# Tuning a helical minibinder against a transcriptional repressor

The target was a transcriptional repressor, or possibly one domain of it: MEKFGPWFKALRESKKMTVDELSNISDVSIDYITEMEEEERFLIEPEAFRKLASALEMDFVDLISKASFLAKREDRPLYVKKLGLTTVKIRSALPFMTPDERDKWYDDNSDLPEVKNYRRALAEANIYIHEMEQQKNATTA

The starting design was a minibinder of 75 residues: SSEIERAIRAALAAILNFRDNPSPDPEERKREFEEIKEALRSILRRIADDPELDDRIEAVIALMQRLYEVYERLQ

The site combined a hydrophobic surface, including target Ile44, Pro46, Phe60, Val61, Ile64 and Phe69, with charged residues such as Arg50, Asp59 and Asp62. The binder met it mainly through the second and third of its three helices. All structures and binding effects described here were predicted by computation, and none was measured in an experiment.

## Helix 3 and its polar contacts

Trial 1 made Asp54Asn and Glu69Lys in helix 3, and the pair was predicted to be harmless. Binder Asp54 had formed a salt bridge with target Arg50 while lying near the like-charged Glu47; neutral Asn54 hydrogen-bonded to both. Binder Lys69 paired with target Asp75 as the pose shifted. These exchanges brought no net gain, and like every merely tolerated change, they were set aside.

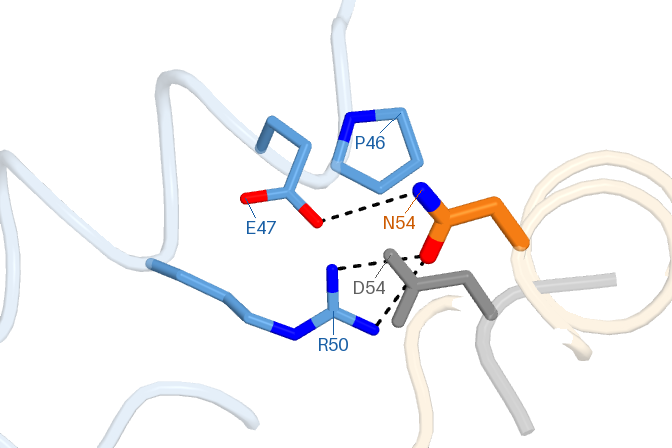
Asp54Asn is shown with target Pro46, Glu47 and Arg50, with the old side chain gray, the new one orange and target residues blue. The close-ups each come from a single predicted structure, whose polar contacts are dashed; the text goes by what most predictions agree on, which may be fewer bonds.

Trial 2, Glu69Ala with Arg73Ala near the binder's C-terminus, was predicted to be tolerated. Binder Glu69 had only grazed the target's Arg73, and the binder's own Arg73 had no lasting partner. Neither alanine engaged the target, suggesting that the long side chains had contributed little at this stage.

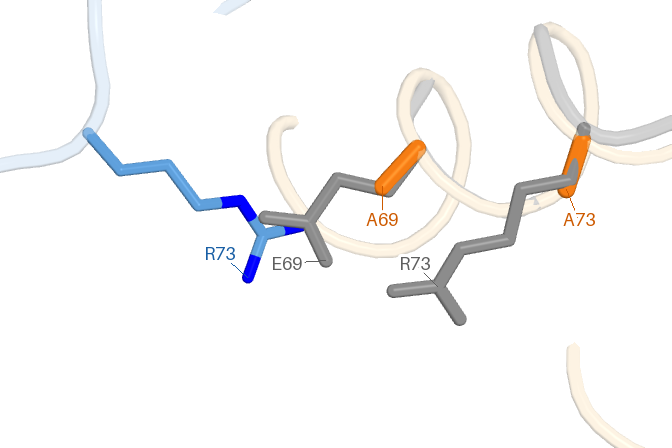
Binder Glu69Ala and Arg73Ala appear with target Arg73, the old binder laid onto the new pose.

## Helix 1 and the interface margins

In trial 3, Ala14Pro in helix 1 and Leu63Trp in helix 3 were predicted to be severely damaging. Neither original residue had steadily touched the target, and the variant could not be placed with confidence. Proline lacks the amide hydrogen that a helix needs, so a disturbed fold was a plausible cause, although the bulky tryptophan could have contributed.

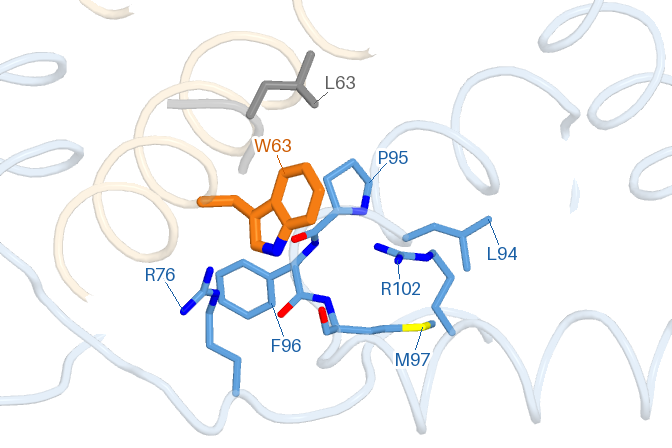
Leu63Trp is shown with target Arg76, Pro95, Phe96 and Met97, the variant laid onto the earlier design's pose.

Trial 4 combined Glu5Ile in helix 1 with Arg31Glu in helix 2 and was predicted to be harmless. The pose moved, but neither position held the target before or after, which probably explained why even a charge reversal mattered little.

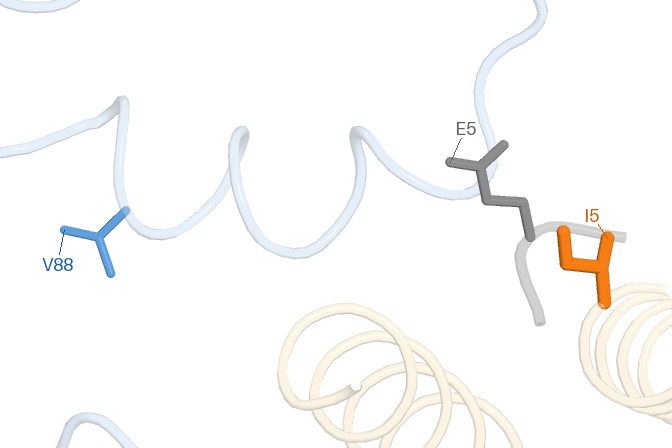
Glu5Ile is drawn with target Val88.

Trial 5 paired Leu16Phe in helix 1 with Leu44Glu in helix 2, a combination predicted to be very harmful. No reliable bound arrangement emerged. Binder Leu44 had rested against target Val61, and a carboxylate there would probably give up water without gaining a partner. Binder Leu16 had no stable target contact, but enlarging it might have strained the fold.

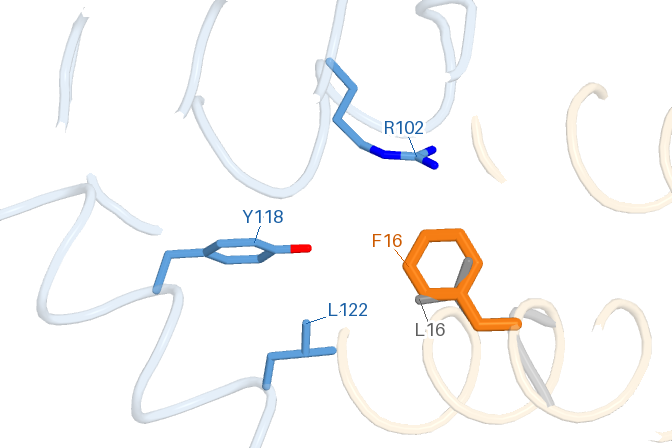
Leu16Phe appears with target Arg102, Tyr118 and Leu122, the variant laid onto the earlier design's pose.

Ala13Leu in helix 1 and Leu63Val in helix 3, tested in trial 6, were predicted to be tolerated. Binder Ala13 had touched target Ile129, whereas the leucine found no partner in the shifted pose, and binder position 63 remained unengaged. That helix 1 contact therefore seemed dispensable.

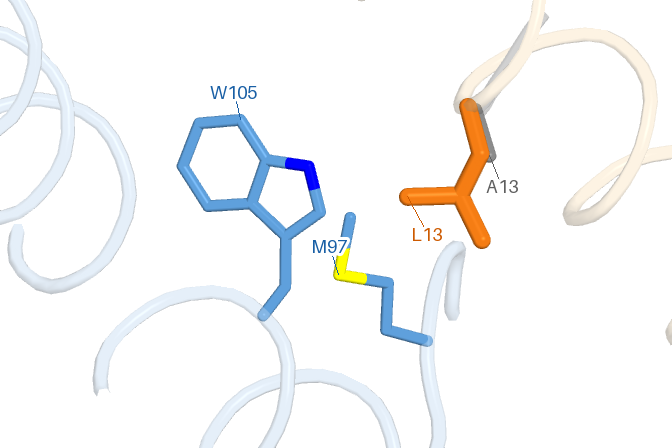
Ala13Leu is shown with target Met97 and Trp105, the old binder laid onto the new pose.

## The start and middle of helix 3

Trial 7 introduced Asp55Ala and Arg56Pro and was predicted to be damaging. The pose changed, yet neither position steadily met the target in either design, so contacts did not explain the loss. Proline may have distorted the start of helix 3, next to binder Ile57, which lay against target Pro46 and Phe60.

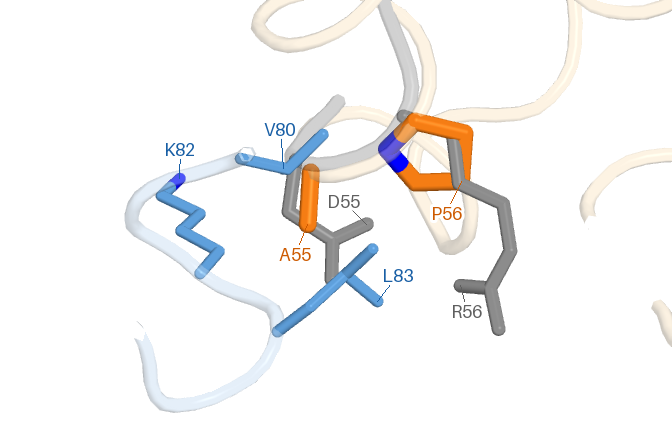
Asp55Ala and Arg56Pro appear with target Val80, Lys82 and Leu83, the old binder laid onto the new pose.

Trial 8 introduced Ala62Ser and Arg66Asp, midway along helix 3, and was predicted to be advantageous. Binder Arg66 had leaned on target Pro95; in a shifted pose, Asp66 formed salt bridges with target Arg73 and Arg91. An acid plausibly suited this basic patch better, though its effect was not separated from that of binder Ser62, which brushed target Arg73. Elsewhere, binder Ile8 reached target Leu83 and binder Asp20 paired with target Arg102. This variant replaced the starting design as the best design so far.

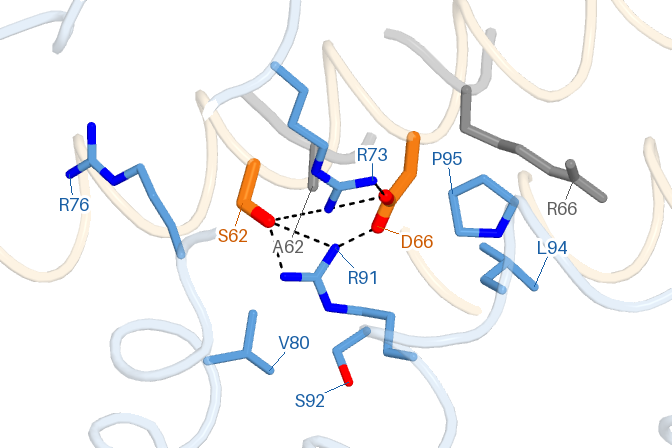
Arg66Asp and Ala62Ser are shown with target residues including Arg73, Arg76, Arg91 and Pro95.

## Helices 1 and 3 near the basic patch

Trial 9, with Arg9Glu in helix 1 and Asp50Ser in a loop, was predicted to be harmless relative to that new design. Binder Arg9 had contacted target Leu85 and paired with Glu124, while its replacement only skimmed Ala121. Binder position 50 stayed marginal, and Asp66 lost its bridge to target Arg91. The contacts did not reveal why these losses cost so little.

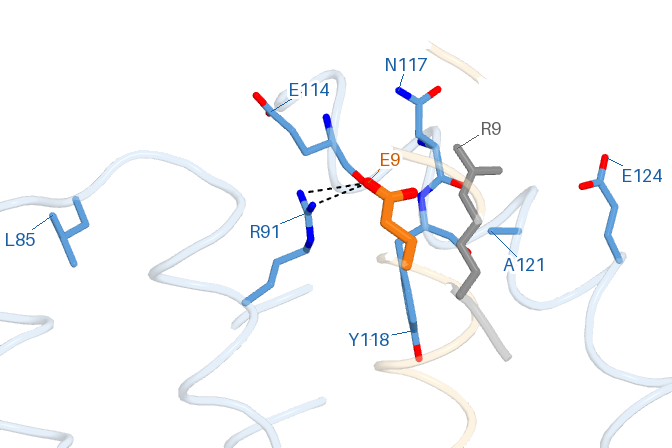
Arg9Glu is drawn with target residues including Leu85, Arg91, Ala121 and Glu124.

In trial 10, Arg19Tyr in helix 1 and Leu63Tyr in helix 3 were predicted to be tolerated. Binder Arg19 had sat near the like-charged target Arg102. Tyr19 instead lay against target Pro95 and Met97, hydrogen-bonding to the latter's backbone, while binder Tyr63 found no partner. Any benefit may have been offset as binder Asp66 parted from target Arg73.

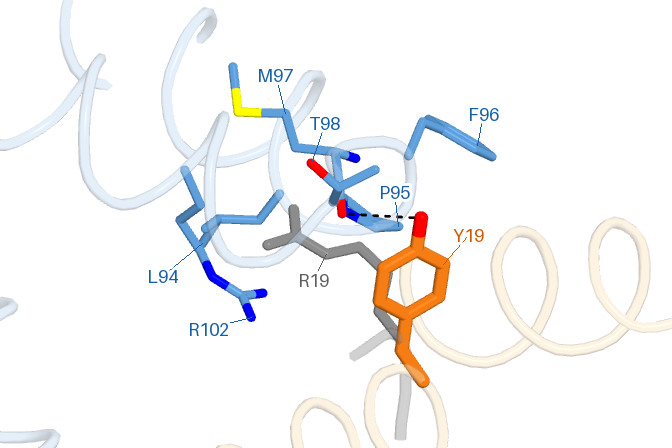
Arg19Tyr appears with target residues including Pro95, Met97 and Arg102.

Trial 11 made Glu58Thr and the reversion Ser62Ala in helix 3, with an effect predicted to be neutral. Binder position 58 moved from target Pro46 to Tyr79, Ala62 grazed target Lys89, and binder Asp66 let go of target Arg91. Tolerance of the reversion hinted that the aspartate had mattered more in trial 8, although the accompanying mutation left this uncertain.

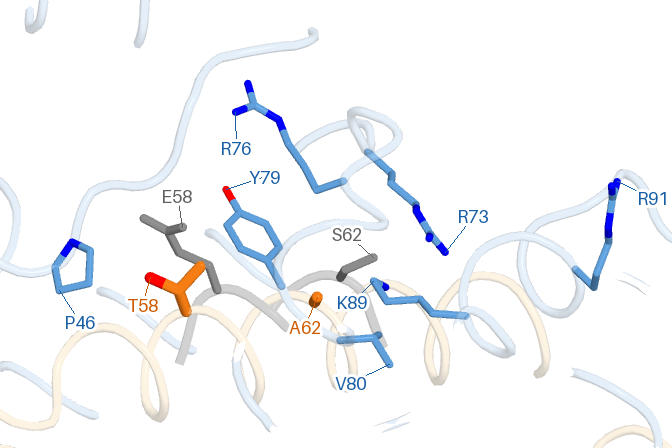
Ser62Ala and Glu58Thr are shown with target residues including Pro46, Arg73, Tyr79 and Lys89.

Ala7Glu in helix 1 and Arg56Gly in helix 3, in trial 12, were predicted to be harmful. The original residues had made only glancing contacts, Ala7 with target Tyr128 and Arg56 with target Lys82 and Leu83. These vanished as the pose shifted, as did the links from binder Asp54 to target Pro46 and from binder Asp66 to target Arg91. Glycine, like the proline tried here earlier, favors helices poorly, so both may have unsettled helix 3.

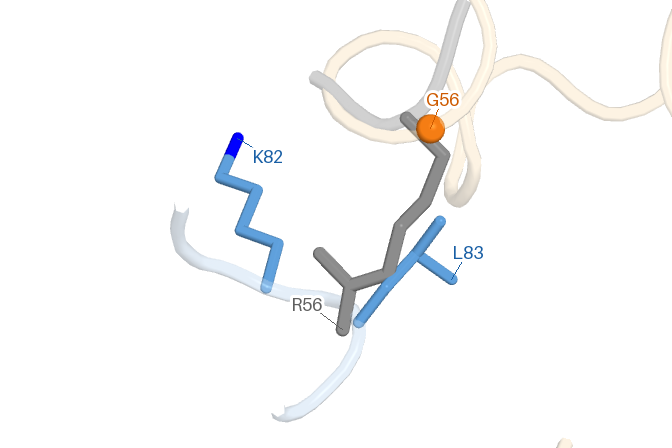
Arg56Gly is drawn with target Lys82 and Leu83.

## The packing face of helix 3

Trial 13 combined Ile61Val and Tyr68Gln in helix 3 and was predicted to be helpful. Both smaller residues kept their partners: binder Val61 nestled against target Ile44 and Ile64, and binder Gln68 against target Phe69. Binder Phe33 and Leu67 now also met that ring, while Ile8 left target Leu83. Trimming bulk may have let the helices settle around target Phe69. Both mutations were carried forward.

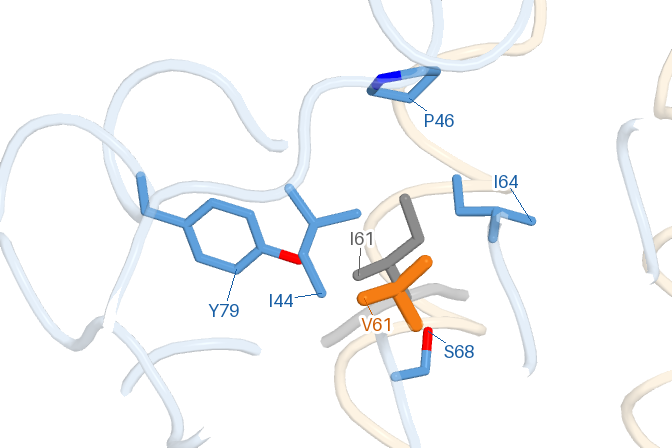
Ile61Val appears with target Ile44, Pro46, Ile64, Ser68 and Tyr79.

In trial 14, Leu12Lys in helix 1 and Glu58Ser in helix 3 were predicted to be advantageous. Binder position 12 gave up its packing against target Arg91 and Tyr118, and Ser58 kept only a faint touch on target Pro46. In the shifted pose, binder Arg73 also lost a hydrogen bond to the backbone of target Pro95. Binder Arg19 no longer lay near target Arg102, perhaps easing repulsion, but the contacts offered no clear explanation. This became the best design so far.

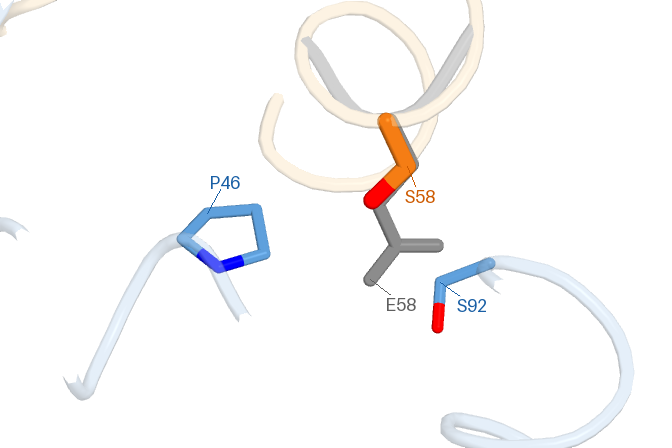
Glu58Ser is shown with target Pro46 and Ser92, the old binder laid onto the new pose.

Trial 15, Lys12Gln in helix 1 with Met64Ile in helix 3, was predicted to be damaging. Binder Met64 had stretched across target Ser65, Ser68 and Phe69, and the isoleucine no longer reached Ser65. Binder Gln12 merely brushed target Ile90 and Leu94, and new packing of binder Glu69 and Arg73 against target Phe96 did not compensate. Long, flexible methionine may have fitted this surface better than a branched residue.

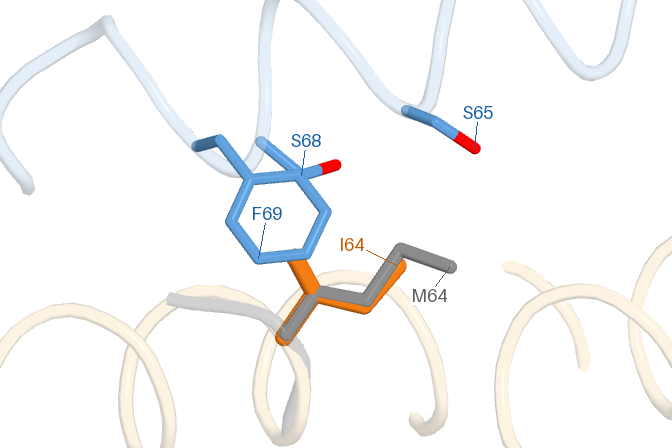
Met64Ile appears with target Ser65, Ser68 and Phe69, the old binder laid onto the new pose.

## Helix 2 against target Val61

Trial 16 placed Arg41Glu and Leu44Val in helix 2 and was predicted to be tolerated. Binder position 41 lost its salt bridge to target Asp62, but the glutamate still hydrogen-bonded to target Ser65 and lay against Val61. Binder Val44 preserved the hydrophobic contact with target Val61, suggesting that a smaller aliphatic residue sufficed.

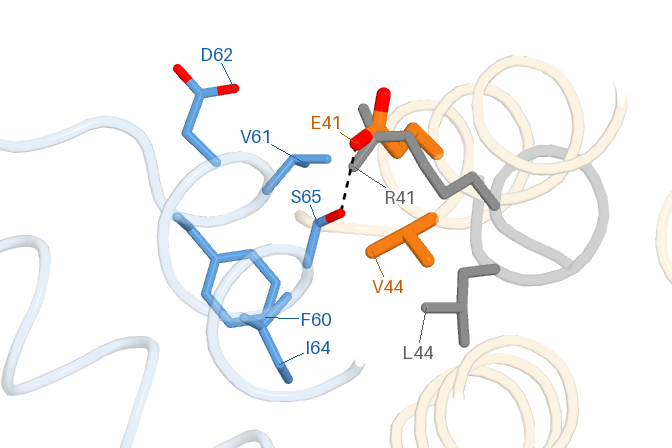
Arg41Glu and Leu44Val are drawn with target Phe60, Val61, Asp62, Ile64 and Ser65.

Leu44Tyr in helix 2 and Glu69Ile in helix 3, in trial 17, were predicted to be severely harmful. Binder Tyr44 reached beyond target Val61 to Ile64 and Ser65 and hydrogen-bonded to Ser68, but the pose shifted, possibly to accommodate the ring. Meanwhile, binder Ile69 could not keep the salt bridge that Glu69 had by then formed with target Arg73. Added contacts did not guarantee a better fit.

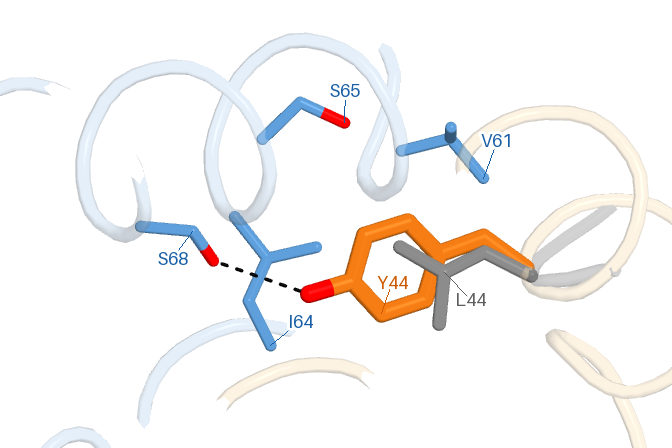
Leu44Tyr is shown with target Val61, Ile64, Ser65 and Ser68, the old binder laid onto the new pose.

Trial 18 paired Leu44Tyr with Asp54Ile in helix 3 and was predicted to be strongly damaging. The tyrosine met target Val61 and Ile64 in an altered pose, while binder position 54 lost its salt bridge to target Arg50 and its packing against Pro46. Tyrosine was the common suspect in trials 17 and 18, but each also removed a salt bridge, so the blame could not be divided.

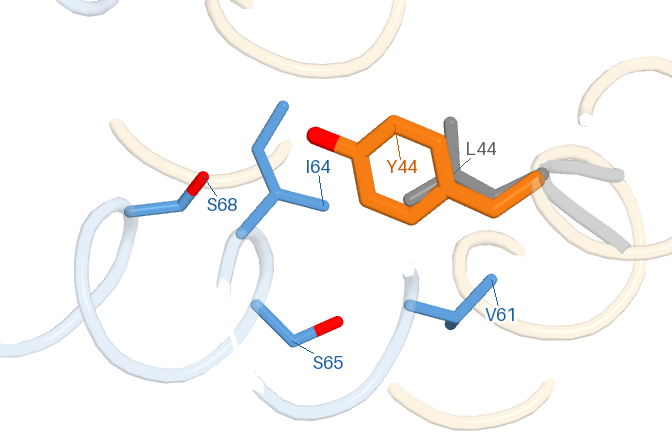
Leu44Tyr appears with target Val61, Ile64, Ser65 and Ser68, the old binder laid onto this variant's pose.

## The whole interface

The best design overall came from trial 14 and was predicted to be far better than the start. It carried Leu12Lys, Glu58Ser, Ile61Val, Ala62Ser, Arg66Asp and Tyr68Gln, and its interface was modelled with confidence.

Its sequence was: SSEIERAIRAAKAAILNFRDNPSPDPEERKREFEEIKEALRSILRRIADDPELDDRISAVVSLMQDLQEVYERLQ

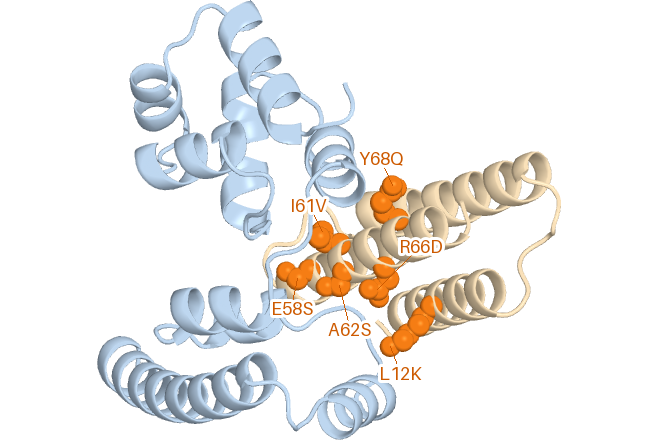
The final complex is shown with the target pale blue, the binder pale orange and side chains that differ from the start as orange spheres.

## What this target wants from a binder

The predictions favored moderately sized hydrophobic side chains at the center: binder Leu44, or valine, against target Val61, binder Ile57 against target Pro46 and Phe60, and binder Val61 against target Ile44 and Ile64. Target Phe69 was surrounded by binder Phe33, Lys37, Leu67, Gln68 and the flexible Met64.

Around that center, they favored complementary charges. Binder Asp54 paired with target Arg50, binder Asp55 with target Arg91, and binder Asp66 and Glu69 with target Arg73. Binder Arg45 faced target Asp59 and Asp62, while the salt bridge from binder Arg41 appeared replaceable.

Because mutations came in pairs, the warnings remained inferences. The predictions argued against glutamate or tyrosine at binder position 44, isoleucine at 64, hydrophobic replacements for salt-bridging acids at 54 and 69, and proline or glycine within the helices, even at positions that scarcely met the target.